# Minibinder variants against a Planctomycetaceae dual specificity phosphatase

Target, the phosphatase catalytic domain: MRPIIEGLVWVGNARDARSLPQLHHAGIRVVVDLAIDEPAAQLSRDLAYCRFPLMDGAEQSDSMLFLAVATVQECLKGGVPTLVACSGGMSRSPAVVAVAIARWIRD

Starting binder, 84 residues: MSKFLEELIPFLTGELLEEMLEKKKGEHDKLLKIFLNLFESFSEEEVKEMLKKFIDDEEEIEEIVKKHKSNTEKIKKKVKEIDN

The predicted pose of the binder on its target:
Amino acid sequence: MRPIIEGLVWVGNARDARSLPQLHHAGIRVVVDLAIDEPAAQLSRDLAYCRFPLMDGAEQSDSMLFLAVATVQECLKGGVPTLVACSGGMSRSPAVVAVAIARWIRD
Amino acid sequence: MSKFLEELIPFLTGELLEEMLEKKKGEHDKLLKIFLNLFESFSEEEVKEMLKKFIDDEEEIEEIVKKHKSNTEKIKKKVKEIDN
């Protein structure tokens, strides 16, 4: 997984979302899982797990996208260390994070 | 999707970064590093493919892609100067 804001927000893949040692080492408290083609991760009960399965392309409803954005925005506002993960081929996680940061700045 | 894209495009073109640098003048180095990490998350090809799904005008797509590439390179240079 790769940091976007050191100590606060990372982007990664479905494997990163399931790697409990890596999540613990990074201090991650929230996993935002955008993968539609992956089964739900099984995480320890002390982590918040928020799954918003996003489709590829124009079929995706704005409602699901903006629920994911709102969740990440709240994590940013609260200083809550968060991983935003999607499956491989990875444009959705950075896009959701970018819009969440945009909204966070303008707030 | 069009509203999401409307919010994403100012990030891709560098307008969001310019807005942030004006609002948070004491945090320029941190903002440059954050935006570089995000810009490097998107290849030129990925940006083009994503925009094609929602924009019919090829010239508009190429303009956005060109601005994204230019801003990525500009920010890389500035971050290198920070890290020395």
């Amino acid at each position: 997984m790769r940091p976007i804001i050191e100590g606060l927000v990372w982007v990664g893949n479905a494997r990163d979302a399931r790697s409990l040692p890596q999540l613990h080492h990074a201090g991650i408290r929230v996993v935002v899982d955008l993968a539609i083609d992956e089964p739900a991760a099984q995480l320890s009960r002390d982590l918040a797990y928020c799954r918003f399965p996003l489709m590829d392309g124009a079929e995706q409803s704005d409602s699901m996208l903006f629920l994911a954005v709102a969740t990440v925005q709240e994590c940013l506002k609260g200083g809550v260390p968060t991983l935003v993960a999607c499956s491989g081929g990875m444009s959705r996680s950075p896009a959701v994070v970018a819009v969440a940061i945009a909204r966070w700045i303008r707030d | 999707m069009s509203k999401f894209l409307e919010e994403l495009i100012p990030f891709l073109t560098g307008e969001l970064l310019e807005e942030m640098l004006e609002k948070k003048k004491g945090e320029h180095d941190k903002l440059l590093k954050i935006f570089l990490n995000l810009f490097e998350s998107f290849s030129e090809e990925e940006v083009k493919e994503m925009l094609k799904k929602f924009i019919d005008d090829e010239e508009e797509i190429e303009e956005i892609v060109k601005k994204h590439k230019s801003n990525t390179e500009k920010i890389k240079k500035k971050v290198k100067e920070i890290d020395n």

The site centres on a largely nonpolar helical face of the target, running from Pro94 to Arg106. Around it lie the helix carrying Leu65 and Phe66, the strand from Arg2 to Ile5, and loops near Gly57 and Gly89. The binder's first two helices cover the helical face, its third reaches the strand, and its fourth approaches the loops.

Every structure here is predicted, and every binding outcome is calculated from those structures rather than measured. Each variant is built on and compared with the baseline, the best design so far.

1. p.Glu7Gln/p.Phe35His is expected to weaken binding. Binder Glu7 lies against target Phe66 and Val99 and forms a salt bridge with Arg103. Neutral Gln keeps the packing but gives up the charge pair, a plausible cost. Binder position 35 has no consistent target contact as Phe or His, though an effect on the fold is possible. The starting design remains the baseline.

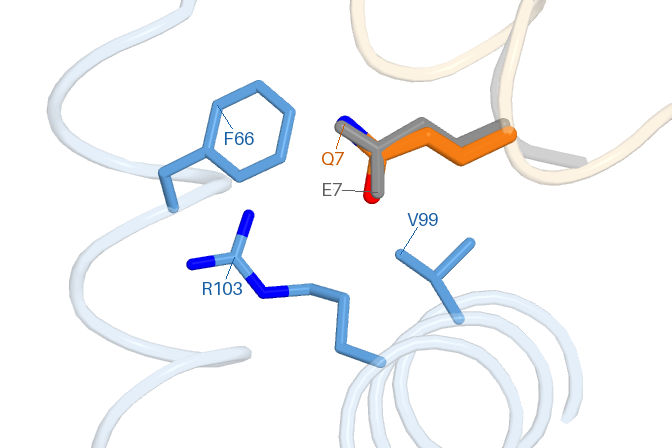
p.Glu7Gln beside target Phe66, Val99 and Arg103, with the old side chain gray, the new one orange and target residues blue. Throughout, dashed lines are the polar contacts of just the one model drawn; the text counts only contacts that most of the models share.

2. Predicted binding after p.Met1Leu/p.Ile34Thr is greatly reduced. Binder residue 1 keeps its backbone hydrogen bond to target Asp62 but shifts from Leu65 to Ala58. Thr34 still meets target Ile5, while nearby binder Asn37 loses its hold on target Ile4. A smaller, more polar side chain may suit this nonpolar strand poorly, but either substitution could be responsible. Neither is kept.

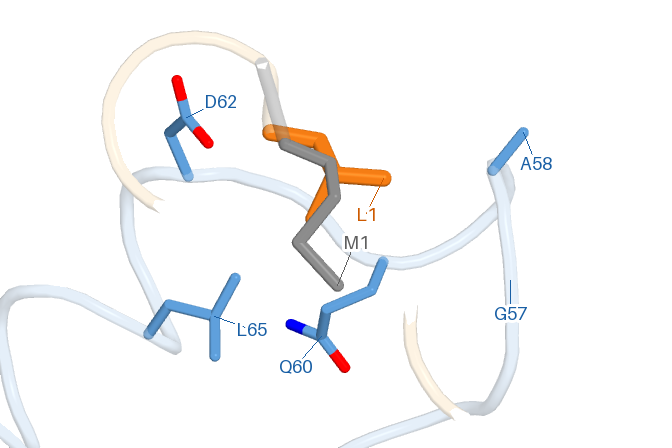
p.Met1Leu with target Gly57, Ala58, Gln60, Asp62 and Leu65.

3. p.Phe11Ile/p.Glu19Gln yields a binder predicted to grip the target more firmly than the baseline. Binder Phe11 rests on target Ala98 alone, whereas Ile11 also reaches Val99 and Ala102, suggesting that a compact, branched side chain fits this helix surface better. Gln19 gives up a salt bridge and only grazes target Arg106. The contacts point to Ile11 as the source of the gain, without proving it. Both substitutions enter the baseline.

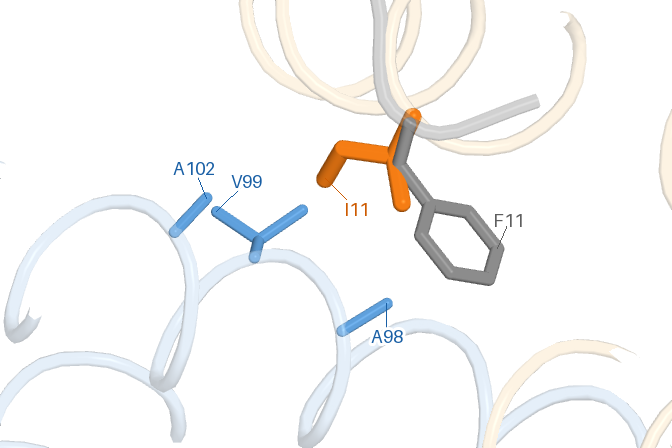
p.Phe11Ile with target Ala98, Val99 and Ala102.

4. Computationally, the binder carrying p.Ser41Asn/p.Phe42Tyr binds less well than the baseline. Binder Ser41 sits on target Pro94, but Asn41 leaves it and merely brushes Arg2. Tyr42 keeps Pro94 and hydrogen bonds to the target's Ser91 backbone, yet loses Ala95. The new polar bond apparently does not repay the lost packing, and the pair is dropped.

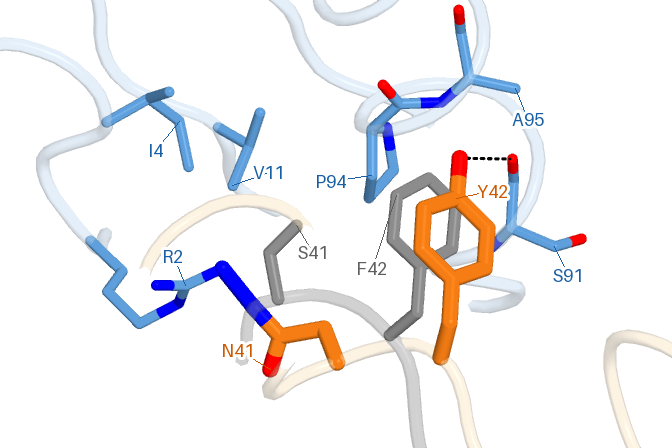
p.Ser41Asn and p.Phe42Tyr with target Arg2, Ile4, Val11, Ser91, Pro94 and Ala95.

5. In terms of predicted binding, p.Lys3Arg/p.Leu8Lys makes the binder far inferior to the baseline. No reliable bound arrangement emerges. In the baseline, binder Lys3 contacts target Asp62 and Phe66, and Leu8 lies on Ala95 and Val99. Arg3 preserves a charge, whereas Lys8 introduces one against a nonpolar surface, making it the likelier cause. The baseline stands.

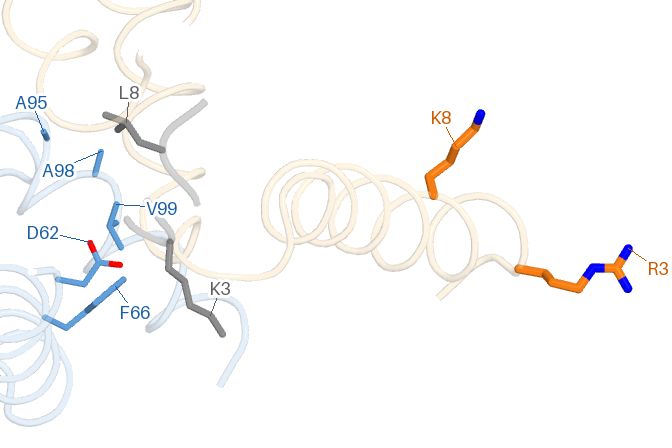
p.Lys3Arg and p.Leu8Lys laid onto the earlier design's pose, with target Asp62, Phe66, Ala95, Ala98 and Val99.

6. The p.Glu7Val/p.Ile11Val/p.Ser41Glu variant's predicted affinity stays about level with the baseline. Binder Val7 retains target Val99 but loses Phe66 and the Arg103 salt bridge, and the shorter Val11 hardly reaches Ala98 and Ala102. Glu41 keeps target Pro94, adds Val11 of the target and forms a salt bridge with its Arg2. That gain may offset the losses along the binder's first helix. Nothing is carried forward.

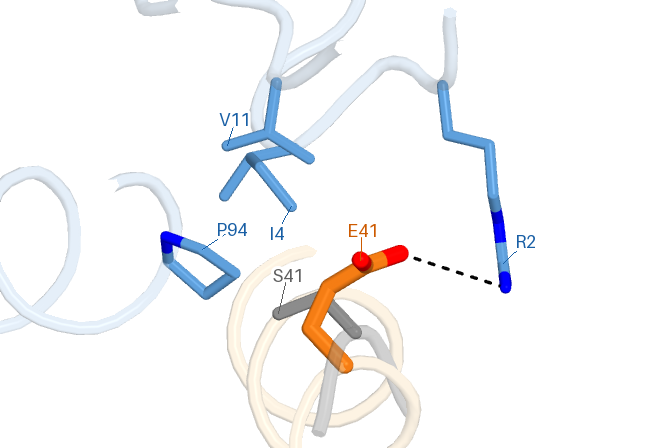
p.Ser41Glu with target Arg2, Ile4, Val11 and Pro94.

7. p.Phe42Leu/p.Glu46Ala is expected to leave binding much as it is. Binder Leu42 covers target Pro94 and Ala95 as Phe does, so an aromatic ring seems dispensable here. Binder position 46 only skims target Met90 and Ser91, as either Glu or Ala. The baseline is unchanged.

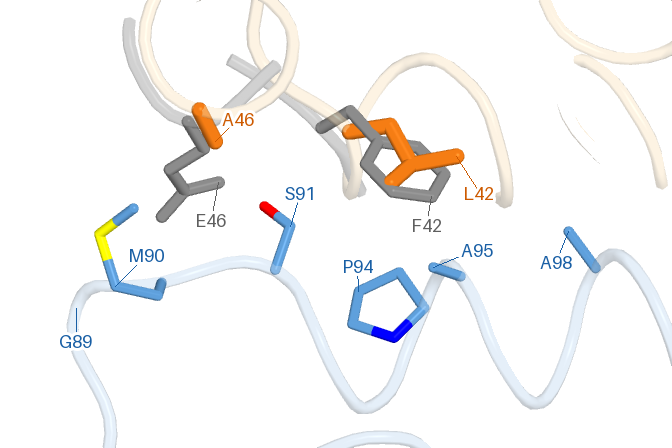
p.Phe42Leu and p.Glu46Ala with target Gly89, Met90, Ser91, Pro94, Ala95 and Ala98.

8. Modelled binding after p.Ser2Glu/p.Leu8Val/p.Ile34Ala is sharply reduced. Binder position 2 remains at the fringe of target Asp62. Val8 keeps target Val99 but loses Ala95, and Ala34 keeps Ile5 but loses Ile101. Shortening both hydrophobic side chains probably leaves the interface underpacked, though their shares cannot be separated. The variant is set aside.

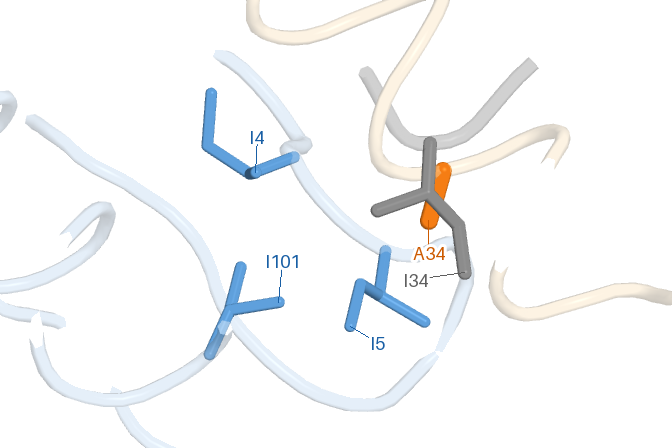
p.Ile34Ala with target Ile4, Ile5 and Ile101.

9. p.Leu8Phe/p.Ile11Met yields a binder predicted to hold the target far less firmly than the baseline. Binder Phe8 adds target Ala98 to the contacts Leu makes, while Met11 keeps Ala98 and Ala102 but loses Val99. Elsewhere, binder Phe4 loses target Val96 and binder Ile34 loses Ile101. The bulkier ring may prop the helices apart, so hydrophobicity alone seems insufficient. Neither substitution is retained.

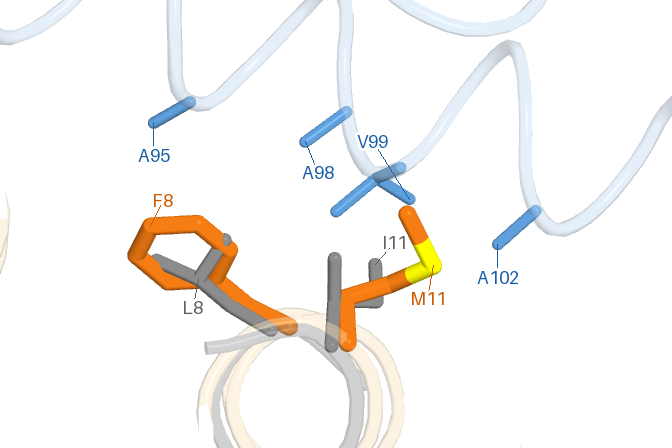
p.Leu8Phe and p.Ile11Met with target Ala95, Ala98, Val99 and Ala102.

10. In the calculations, the binder carrying p.Leu38Arg/p.Glu46Lys compares very unfavorably with the baseline. Binder Leu38 nestles among target Ile4, Val97 and Ala98. Arg38 keeps Ile4 and hydrogen bonds to the strand backbone, but leaves Val97 and Ala98 and brings its charge close to target Arg2. Lys46 scarcely contacts target Met90. Lost packing and repulsion at position 38 are the likely explanation, and the baseline stays.

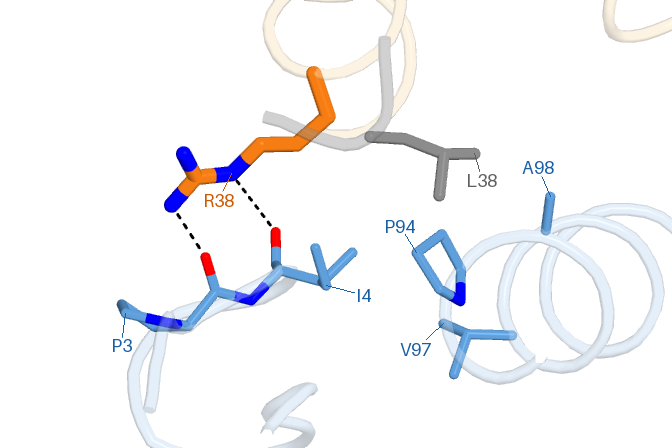
p.Leu38Arg with target Pro3, Ile4, Pro94, Val97 and Ala98.

11. For binding the target, p.Leu8Arg/p.Leu38Lys is predicted to leave the binder far behind the baseline. The model cannot place it with confidence. Both binder leucines ordinarily cover nonpolar target residues, Leu8 at Ala95 and Val99, and Leu38 at Ile4, Val97 and Ala98. Burying a charge at either spot would presumably be costly. The pair is discarded.

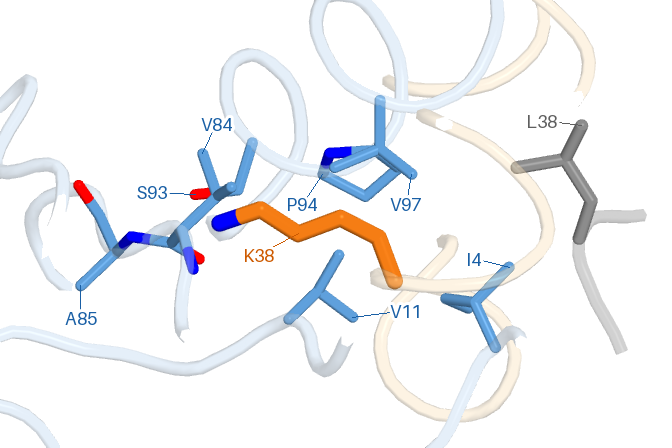
p.Leu38Lys laid onto the earlier design's pose, with target Ile4, Val11, Val84, Ala85, Ser93, Pro94 and Val97.

12. The p.Phe4Met/p.Glu40Met variant's computed affinity sinks far below the baseline. Binder Phe4 fills a patch formed by target Leu65, Phe66, Val69, Ala95, Val96 and Val99. Met4 reaches all but Val69, though a flexible chain may fill the space less well than a ring. Met40 loses the backbone hydrogen bond that Glu40 makes with target Arg2. Either change could contribute, and neither is kept.

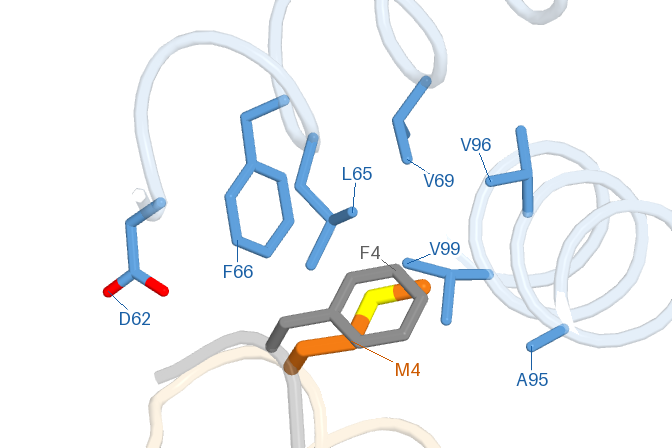
p.Phe4Met with target Asp62, Leu65, Phe66, Val69, Ala95, Val96 and Val99.

13. p.Met20Phe is expected to improve binding. Binder Met20 touches target Ile105, whereas Phe20 spans both Ile105 and Ala102. As the only substitution it accounts for the gain, probably because the broad ring covers more of this nonpolar end of the helix. Phe20 joins the baseline.

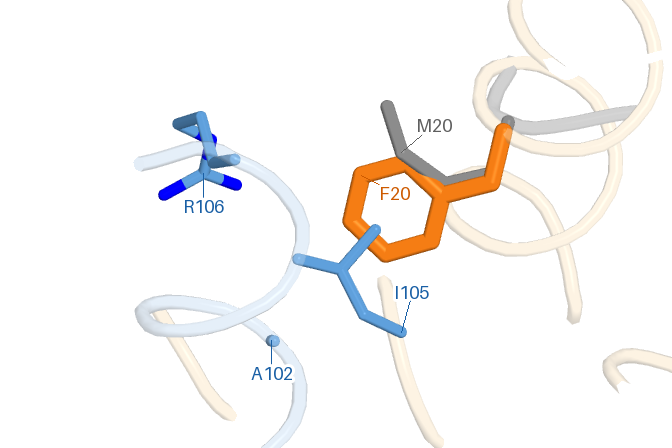
p.Met20Phe with target Ala102, Ile105 and Arg106.

14. Predicted binding after p.Ile11Glu is drastically reduced. No dependable complex is obtained, and this substitution alone is responsible. Binder Ile11 lies on target Ala98, Val99 and Ala102, whose side chains offer a carboxylate nothing to replace the water it would shed. That mismatch is the probable cause, and Ile11 stays.

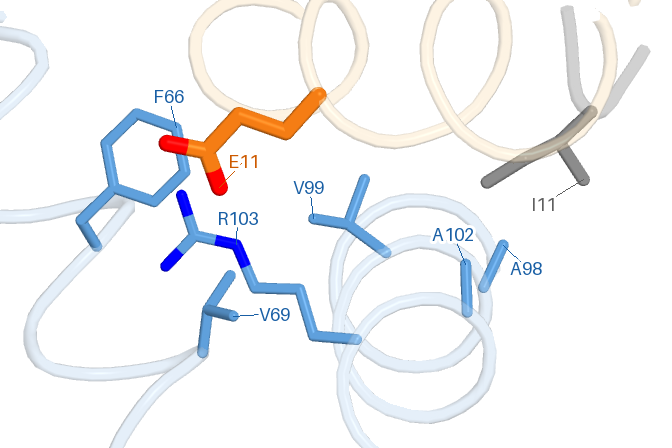
p.Ile11Glu laid onto the earlier design's pose, with target Phe66, Val69, Ala98, Val99, Ala102 and Arg103.

15. p.Met50His yields a binder predicted to grip the target about as firmly as the baseline. Binder Met50 only brushes target Ser91, while His50 hydrogen bonds to its backbone and lies against Ser91 and Arg92. The added contacts bring no clear benefit, perhaps because water serves these polar groups equally well. Met50 is retained.

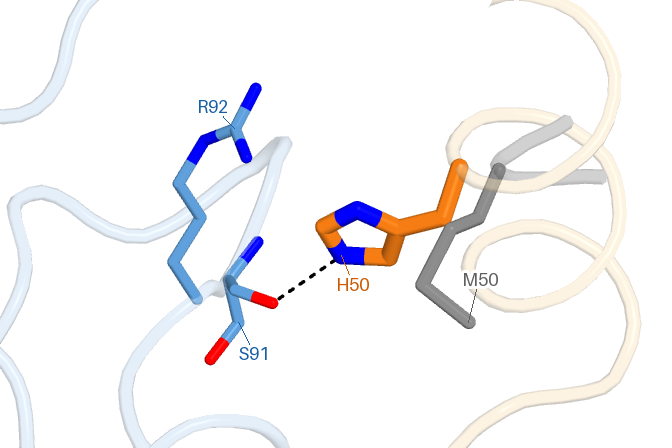
p.Met50His with target Ser91 and Arg92.

16. Computationally, the binder carrying p.Leu16Asp/p.Lys24Val binds comparably to the baseline. Binder position 16 trades packing on target Ala102 for a salt bridge with Arg106, and Val24 largely loses the contact Lys24 has with target Ile105. A charge seems tolerable at this edge, where it finds a partner. The baseline does not change.

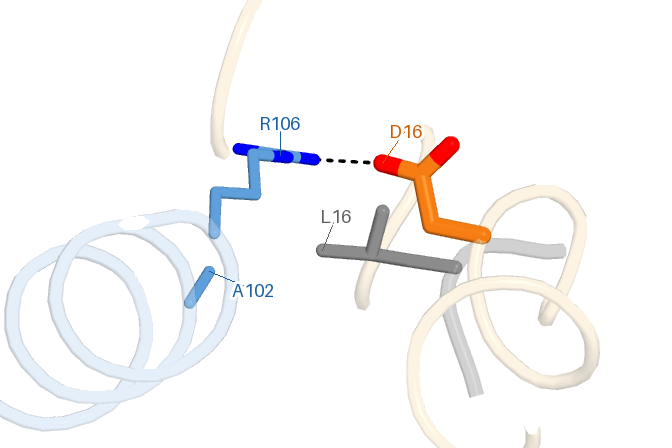
p.Leu16Asp with target Ala102 and Arg106.

17. In terms of modelled binding, p.Ser2Asn/p.Phe20Ile/p.Ser41Ile makes the binder inferior to the baseline. Binder Asn2, like Ser, hardly meets target Asp62. Ile20 keeps target Ile105 but loses Ala102, undoing the contact gained in variant 13. Ile41 adds target Arg2 and Ile4 to Pro94, while binder Leu38 loses Val97. Removal of the ring is a plausible cause, though crowding by Ile41 may contribute. None is adopted.

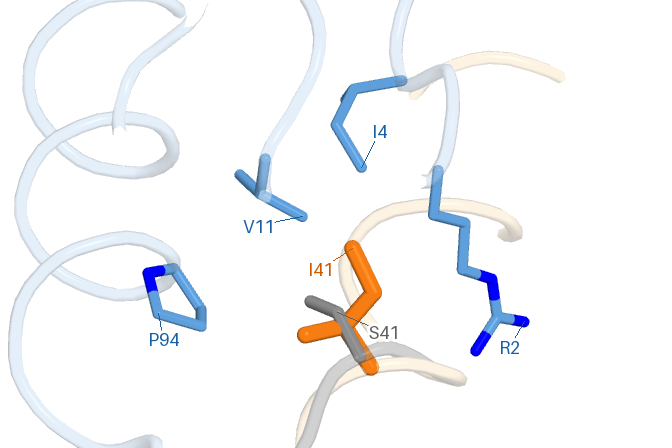
p.Ser41Ile with target Arg2, Ile4, Val11 and Pro94.

18. The p.Lys3Tyr/p.Lys24Tyr/p.Glu46Asn variant's predicted affinity rises above the baseline. Binder Tyr3 loosens the contacts Lys3 has with target Asp62 and Phe66. Tyr24 still leans on target Ile105 and now hydrogen bonds to its backbone. Asn46 exchanges contact with target Ser91 for a hydrogen bond to the Gly89 backbone, and binder Lys53 gains contact with target Asp56. The new bonds may secure opposite edges of the interface, but no single substitution can be credited. All three enter the baseline.

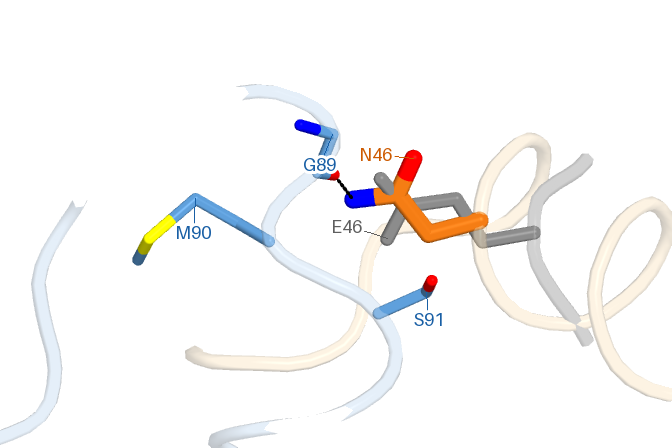
p.Glu46Asn with target Gly89, Met90 and Ser91.

19. p.Leu8Asn/p.Tyr24Trp is expected to weaken binding severely. The prediction settles on no trustworthy complex. Asn8 would put a polar amide where binder Leu8 covers target Ala95 and Val99, and Trp24 lacks the hydroxyl that may bond Tyr24 to the target's Ile105 backbone. Earlier results make position 8 the stronger suspect. Neither substitution is kept.

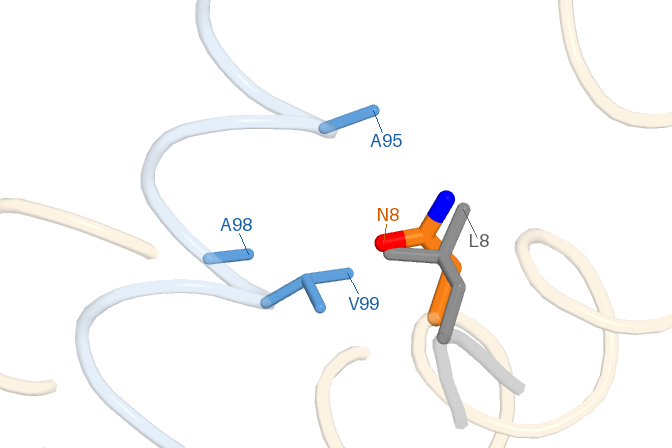
p.Leu8Asn with target Ala95, Ala98 and Val99.

The best design overall is variant 18, which differs from the start by p.Lys3Tyr/p.Phe11Ile/p.Glu19Gln/p.Met20Phe/p.Lys24Tyr/p.Glu46Asn. It is predicted to bind far better than the starting binder, and its interface is modelled with confidence.

Final binder: MSYFLEELIPILTGELLEQFLEKYKGEHDKLLKIFLNLFESFSEENVKEMLKKFIDDEEEIEEIVKKHKSNTEKIKKKVKEIDN

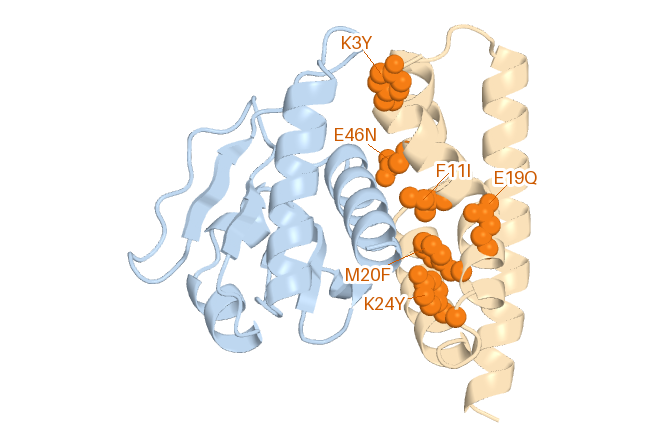
The whole final complex, with the target pale blue, the binder pale orange and side chains that differ from the start as orange spheres.

The predictions favor closely fitted hydrophobic side chains along the target's central helix. On the binder, this means Phe4 in the patch between target Leu65 and Val99, Leu8 on Ala95 and Val99, Ile11 across Ala98, Val99 and Ala102, and Phe20 over Ala102 and Ile105. Binder Ile34 and Leu38 connect that helix to the target's strand, and Phe or Leu at 42 covers target Pro94 and Ala95.

Polar groups are favored around the rim, where they have partners: binder Glu7 with target Arg103, and binder Tyr24 and Asn46 with the backbones of target Ile105 and Gly89. Binder positions 16 and 50 appear more permissive, and an extra polar contact does not by itself assure a predicted gain.

The predictions argue against charge at binder positions 8, 11 and 38, against shrinking Ile34, and against losing the rings at 4 and 20. Every variant that replaces Leu8, whether with a smaller, larger or polar residue, fares far worse, although each carries other changes too. The best supported choices, each tested in isolation, are Phe over Met at 20 and Ile over Glu at 11.